Biochemist: The target is a hemoglobin-like oxygen-binding protein from Alteromonadales, possibly one domain of it.

Target sequence: MKKLFSEKNKEKSNSDSLSPSPSVNTDTPYYLIGGEEGTRALSKAFYQEMSSNIHLQELLAVHKEPLADTEEKFFKYLSGWLGGPPLFENEYGHPRLRARHLHVKVTKKQRDLWMLCMTKALEKTVENEGLRKGLTQSFSKLATHMINSD

Starting binder, a 74-residue minibinder: QKKLTESELFDVLFRRLIAAAEAGDIDAMEELAADFDGLDSDSATFFRWLIRKFRYRYYYHRYYNDDDDDDALF

Predicted starting complex, target first:
């Protein structure tokens, strides 16, 4: 019993049409980069760059535990940040990134190294130039916000 | 569909969107949306998503007074 007429009315409804379905939200960078699979690929490419690029050893050195665990947490954070399921929040609560990084010296240099990782990862996983540029600039603002040291 | 023209439009719209968001000027952000049709569909979707995110953050900060802001687009 499908009501095509009702669905058209819901598409034109005022304020509640923003969240159409938990199955797919196509109006997000999460969807645009390939959903869960694309977001995992982004996180994977980020840490592959960090562990394989000799210029990033100072950034790599601040990671105390297995990068696979860090990669999984980062994927969960990226999911919600990009407009997908709030996987990090569901498991750990609010990310509280600045608070979680108080024990780590995050300098302008560390921000730049982090952005090198992210830029390379986006180049490998995001084809659309505009989307890559936009995400790079958005991550740069996030990474800059994380600076807590000279 | 000119790649160079879309890239320049992207840069202009992104700068204006960020400036409007930093000023808390929701109306200015909505006015920019009329120009998104000049972008490719993925870029336009990204900018519309940014507006929604900035609007949420703007009202969230006014409403909840959260000191540890993890969406540092502003």
């Amino acid at each position: 019993m499908k009501k095509l007429f009702s669905e058209k009315n819901k598409e034109k409804s005022n304020s509640d049409s923003l969240s159409p379905s938990p199955s797919v939200n196509t109006d997000t960078p999460y969807y645009l980069i390939g959903g869960e699979e694309g977001t995992r690929a982004l996180s994977k490419a980020f840490y592959q760059e960090m562990s394989s690029n000799i210029h990033l050893q100072e950034l790599l050195a601040v990671h105390k535990e297995p990068l696979a665990d860090t990669e999984e947490k980062f994927f969960k954070y990226l999911s919600g940040w990009l407009g997908g399921p709030p996987l990090f929040e569901n498991e750990y609560g609010h990310p509280r990134l600045r608070a979680r990084h108080l024990h780590v010296k995050v300098t302008k240099k560390q921000r730049d190294l982090w952005m090198l990782c992210m830029t390379k990862a986006l180049e490998k996983t995001v084809e659309n130039e505009g989307l890559r540029k936009g995400l790079t600039q958005s991550f740069s603002k996030l990474a800059t916000h994380m600076i807590n040291s000279d | 569909q000119k790649k160079l023209t879309e890239s320049e439009l992207f840069d202009v719209l992104f700068r204006r969107l960020i400036a409007a968001a930093e000023a808390g000027d929701i109306d200015a952000m909505e006015e920019l949306a009329a120009d998104f049709d000049g972008l490719d569909s993925d870029s336009a979707t990204f900018f519309r998503w940014l507006i929604r995110k900035f609007r949420y953050r703007y009202y969230y900060h006014r409403y909840y007074n959260d000191d540890d802001d993890d969406d540092a687009l502003f």

Where does it sit?

Structural biologist: Its first and third helices and its tail cover a mostly helical site around target residues 26–32, 77–83, 94–99 and 128–145. All structures and binding effects here are computed, not measured.

Biochemist: Trial 1 makes S43Y and D70W. Binder S43 grazes target N128, G130 and L131; binder D70 lies against target P95 and L97, its backbone hydrogen-bonding to Y77. Stronger or weaker?

Structural biologist: Predicted far weaker, with no reliable pose. Either large ring might crowd the interface.

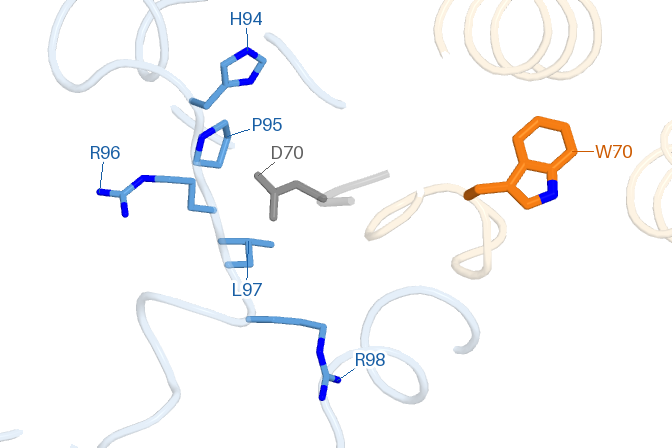
D70W on the earlier pose near target P95 and L97, with old side chains gray, new ones orange and target residues blue. Dashes in these pictures mark polar contacts in a single prediction; a bond that most other predictions lack is treated as absent in the text.

Biochemist: Trial 2 makes F46N, K53Y and D69G. F46 nestles among target P29, L131, G134 and L135, K53 hydrogen-bonds to target W81's backbone, and D69 brushes target H145. Which way does affinity move?

Structural biologist: Sharply downward in the prediction, leaving the placement uncertain. Polar asparagine probably suits that greasy patch poorly, though no change is isolated.

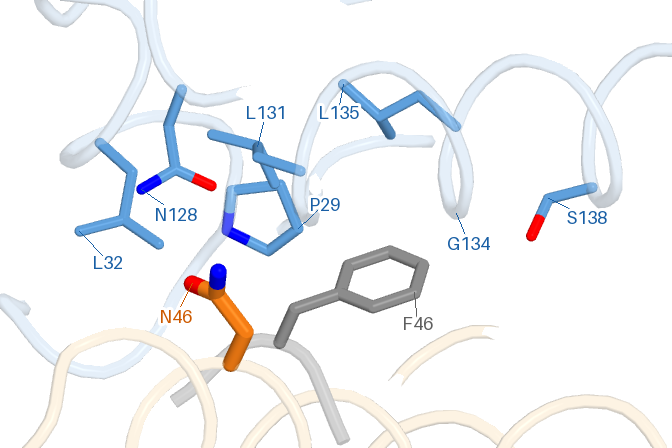
F46N on the earlier pose, near target P29, L131 and L135.

Biochemist: Trial 3 makes E22A, W49A and L73F. E22 salt-bridges target K141, W49 covers target T28, P29, W81 and L82, and L73 skims target W81, S138 and K141. How does it compare with the best design so far?

Structural biologist: Predicted binding is much worse, without a dependable pose. Losing tryptophan's broad surface is one plausible cause.

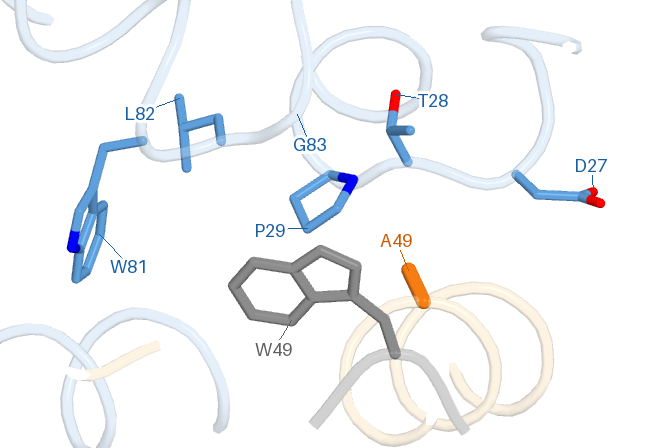
W49A beside target P29, W81 and L82.

Biochemist: Trial 4 makes D11T, K53V and D66G. D11 salt-bridges target K133, K53 bonds to target W81's backbone, and D66 has no steady partner. Stronger or weaker?

Structural biologist: Computed as far weaker, with no clear placement. Threonine lacks the charge and valine the side-chain donor, so either loss could matter.

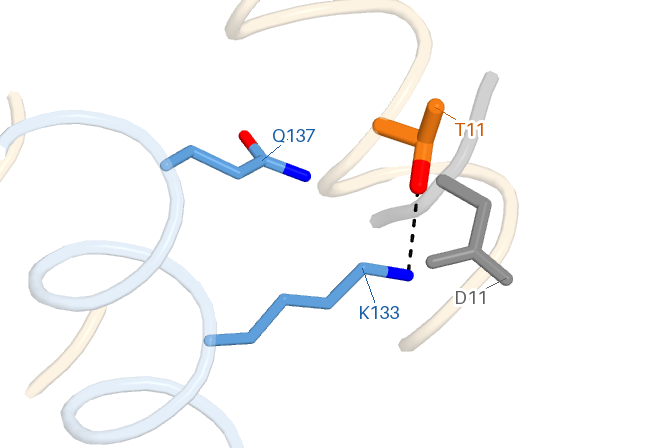
D11T beside target K133 and Q137.

Biochemist: Trial 5 makes K3P, A33V and A72D. Only A72 has steady contacts, with target L142 and H145. Where does affinity go?

Structural biologist: It is predicted to stay put. The pose shifts and D72 just brushes target Y77 and L142, suggesting alanine's packing is dispensable.

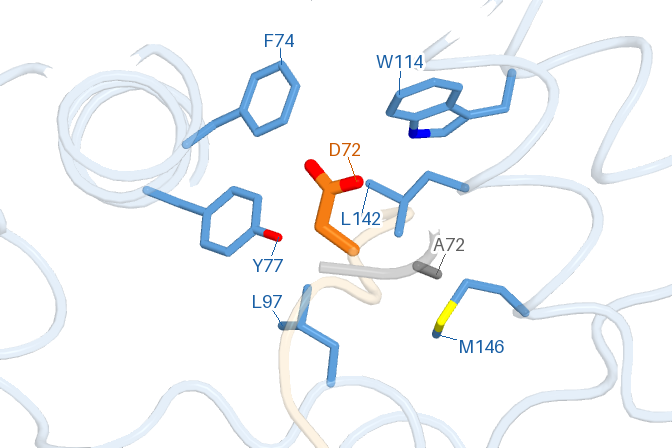
A72D near target Y77 and L142, with the old binder laid onto the new pose.

Biochemist: Trial 6 makes T45Y and L50E. T45 rests on target D27 and L32; L50 grazes target S138. How does it compare?

Structural biologist: Much worse in the model, with no trustworthy pose. Tyrosine may be too large, or glutamate may be partly buried.

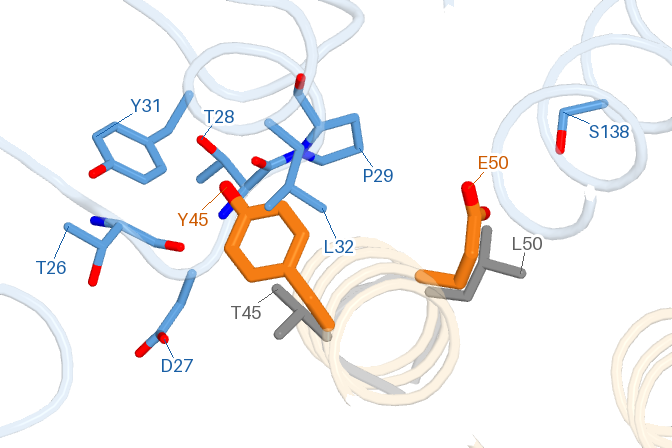
T45Y and L50E on the earlier pose, near target D27, L32 and S138.

Biochemist: Trial 7 makes S7E, R52L and K53Y. These positions hydrogen-bond to target K133, D27's backbone and W81's backbone, respectively. Stronger or weaker?

Structural biologist: Predicted far weaker, and the pose is unresolved. Long, flexible donors may be needed to reach those backbone carbonyls.

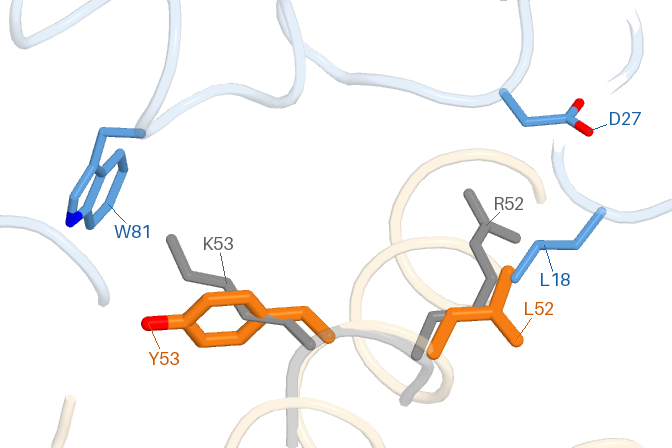
K53Y and R52L on the earlier pose, near target D27 and W81.

Biochemist: Trial 8 makes K3E, D40N and R52E. K3 has no steady partner, D40 hydrogen-bonds to target N128, and R52 to target D27's backbone. Which direction?

Structural biologist: Predicted affinity falls steeply, with no reliable pose. E52 cannot donate that bond and might repel target D27.

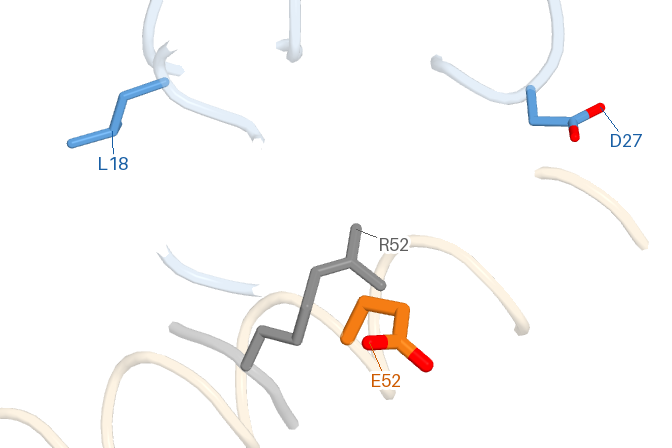
R52E near target L18 and D27.

Biochemist: Trial 9 makes F10M and D42N. F10 lies on target G130, K133 and G134; D42 on target L32 and N128. How does it compare?

Structural biologist: It is expected to bind comparably. M10 loses only G134 and N42 keeps both partners, so the charge at 42 seems unnecessary.

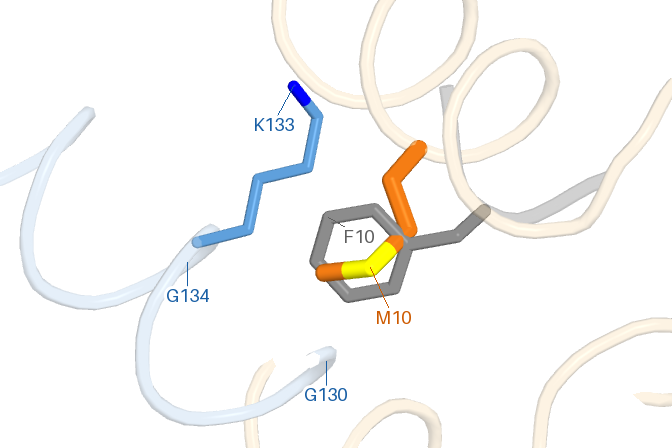
F10M beside target G130, K133 and G134.

Biochemist: Trial 10 pairs F10M, on that same patch, with T45I, where threonine meets target D27 and L32. Stronger or weaker?

Structural biologist: Predicted weaker. I45 keeps its neighbours, but M10 loses steady contact, and binder S7 and D11 lose their bonds to target K133. Threonine's hydroxyl may suit the acidic surroundings better.

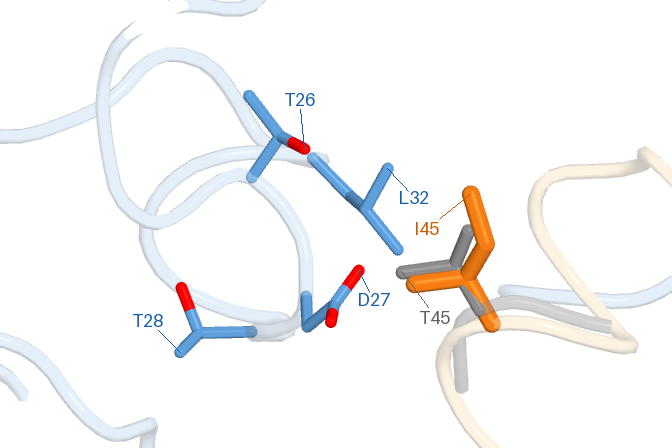
T45I beside target D27 and L32.

Biochemist: Trial 11 makes S43I and D71N. S43 grazes target N128, G130 and L131; D71 brushes target W81. Where does affinity go?

Structural biologist: Upward in the prediction, so both changes carry forward in the best design so far. The pose shifts, I43 packs against target F5 and G130, and N71 skims target H145. Isoleucine plausibly adds nonpolar contact without a ring's bulk, though neither change is isolated.

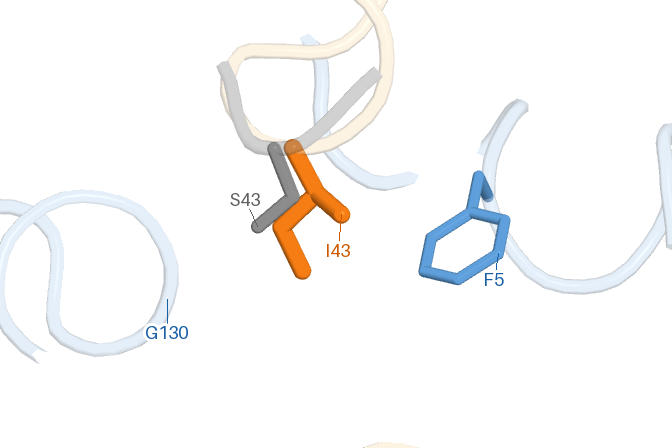
S43I near target F5 and G130, with the old binder laid onto the new pose.

Biochemist: Trial 12 adds F10M and L73Y. F10 now touches target K133 and G134; L73 has no steady partner. How does it compare with the best design so far?

Structural biologist: Predicted binding is worse. In a shifted pose, M10 meets target G130 and K133, and Y73 reaches target H145. Binder F36 leaves target F5 and D42 leaves target N128, but the cause is unclear.

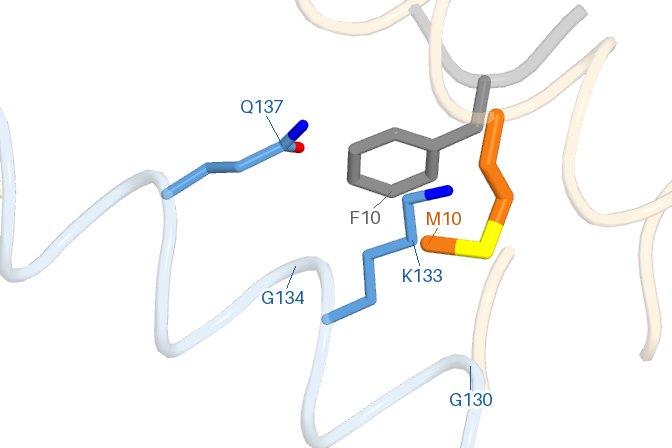
F10M near target G130, K133 and G134.

Biochemist: Trial 13 makes S41E and N71D. S41 touches target F5 and hydrogen-bonds to its backbone; N71 skims target H145. Stronger or weaker?

Structural biologist: Neither; the prediction is comparable. The pose shifts, E41 loses contact and D71 grazes target H94. Neither S41's bond nor N71 appears essential.

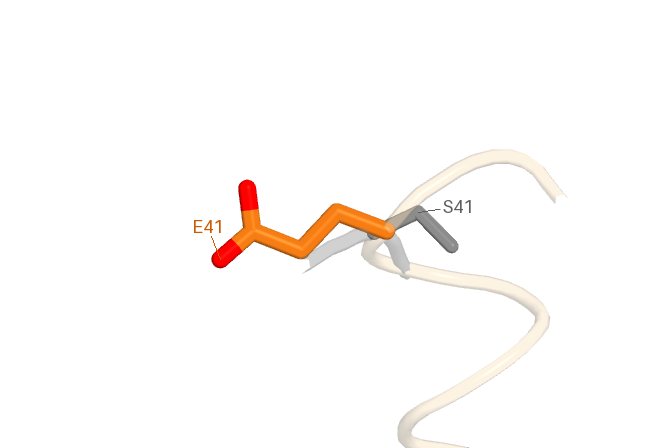
S41E, with the old binder laid onto the new pose.

Biochemist: Trial 14 makes D11L and R48V. D11 salt-bridges target K133 and hydrogen-bonds to Q137; R48 salt-bridges target D27. Which direction?

Structural biologist: Steeply downward in the model, with no dependable pose. Removing both charge pairs likely leaves polar target groups facing hydrocarbon.

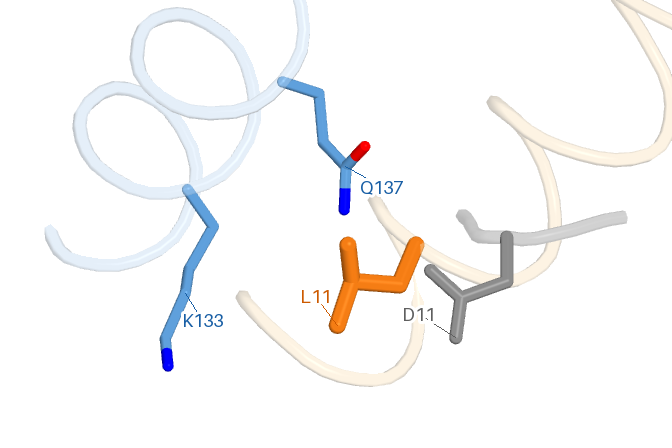
D11L beside target K133 and Q137.

Biochemist: Trial 15 makes I18L and D66L. I18 leans on target K141; D66 has no steady partner. How does it compare?

Structural biologist: Predicted to bind worse. L18 still meets K141 and L66 stays free. Binder F36 and I43 lose target F5, and binder F74 loses its backbone bond to target W81, for no obvious local reason.

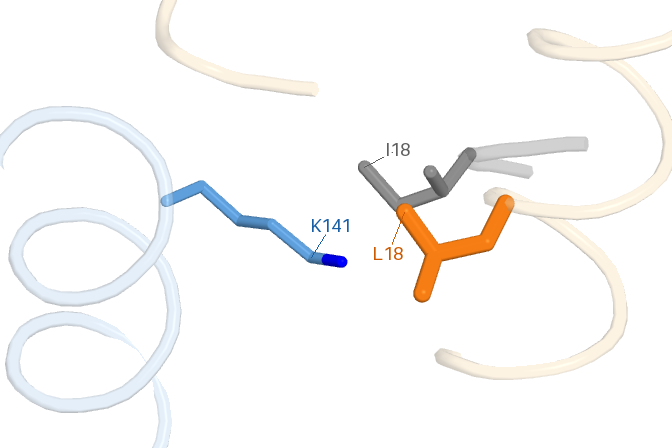
I18L beside target K141.

Biochemist: Trial 16 makes I18Y and W49F. I18 touches target K141; W49 covers target P29, W81 and L82. Stronger or weaker?

Structural biologist: Predicted weaker. Y18 keeps K141, while F49 trades W81 for G83. The smaller ring may span this patch less well, or position 18 may prefer isoleucine's shape.

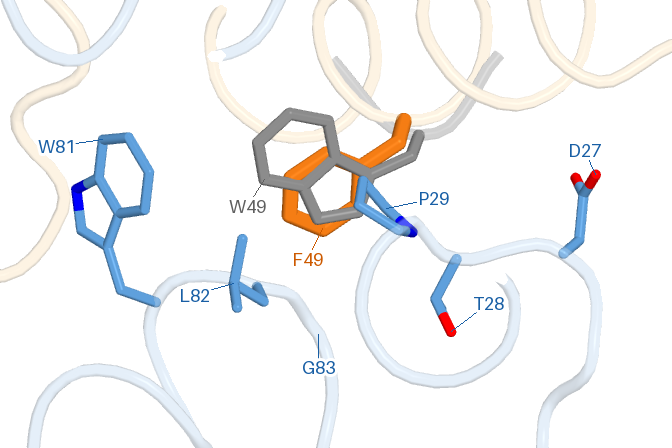
W49F near target P29, W81, L82 and G83.

Biochemist: Trial 17 makes F10E, S41G and R52P. F10 touches target K133 and G134, S41 bonds to target F5's backbone, and R52 hydrogen-bonds and salt-bridges to target D27. Where does affinity go?

Structural biologist: Far downward in the prediction, with placement uncertain. Proline removes the donor and may bend the third helix, while glutamate sacrifices nonpolar packing.

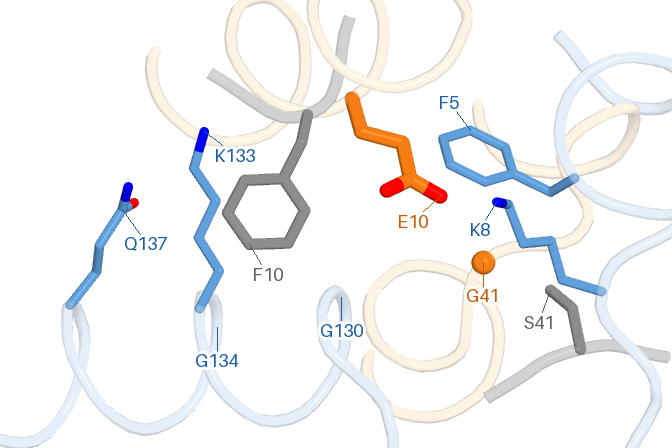
F10E and S41G on the earlier pose, near target F5, K133 and G134.

Biochemist: Trial 18 makes S7A, D35E and F74V. S7 hydrogen-bonds to target K133, and D35 touches target M1. Binder F74 lies against target W81, S138 and K141, its backbone bonding to W81. How does it compare?

Structural biologist: Predicted binding is much worse. The pose shifts: E35 keeps M1, A7 only brushes K133, and V74 loses contact. The missing hydroxyl and ring could both contribute.

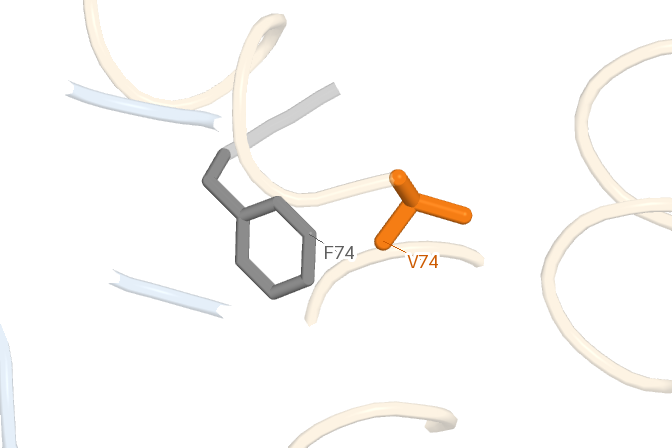
F74V, with the old binder laid onto the new pose.

Biochemist: Trial 19 makes E6Q, F10M and L73Y. E6 grazes target L4, F10 touches target K133 and G134, and L73 has no steady partner. Stronger or weaker?

Structural biologist: Predicted stronger, so all three are kept. The pose shifts, M10 meets target G130 and K133, and binder F14, I43 and F46 gain target S138, L131 and P29, respectively. Only E6Q separates this from trial 12, so it makes the difference in this background. Since Q6, like Y73, has no steady contact, the effect is presumably indirect.

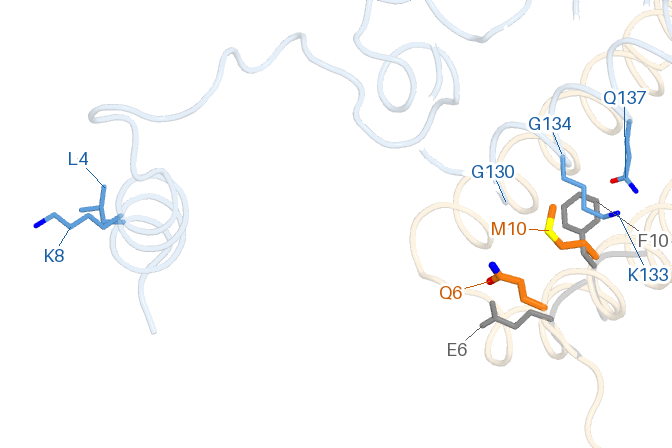
F10M and E6Q near target L4, G130 and K133.

Biochemist: Which design is best overall?

Structural biologist: That one, carrying E6Q, F10M, S43I, D71N and L73Y. It has a confidently modelled interface and is predicted to bind far better than the start.

Final sequence: QKKLTQSELMDVLFRRLIAAAEAGDIDAMEELAADFDGLDSDIATFFRWLIRKFRYRYYYHRYYNDDDDDNAYF

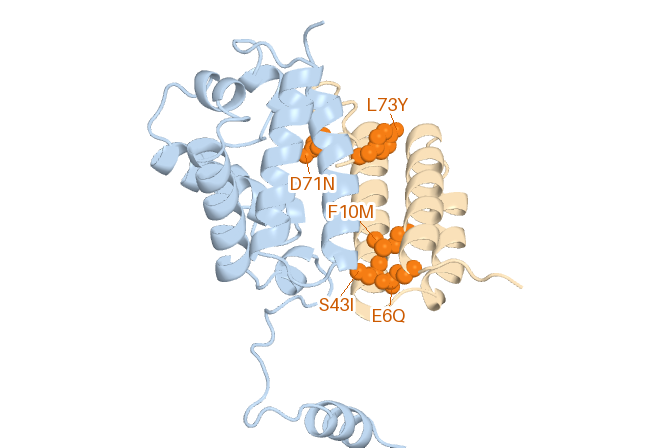
The final complex, target pale blue and binder pale orange, with changed side chains as orange spheres.

Biochemist: What does this target want from a binder?

Structural biologist: The predictions favor a nonpolar core on the third helix: F46 against target P29, L131 and L135, W49 against target W81 and L82, and I43 against target G130 and L131. Beside it, they favor compact T45 and long donors, R52 and K53, for the target's backbone at D27 and W81.

On the first helix, they favor polar S7 and acidic D11 facing target K133, methionine or phenylalanine at 10, and F14 and I18 along target Q137 to K141. Q6 helps alongside M10 and Y73. In the tail, D70 meets target R96 to A99, and F74 covers target S138 and K141.

They disfavor shrinking the aromatics at 46, 49 and 74, putting large rings at 43, 45 or 70, and removing the polar partners of target K133 and D27. Those changes all came in combinations, so each individual preference remains an inference.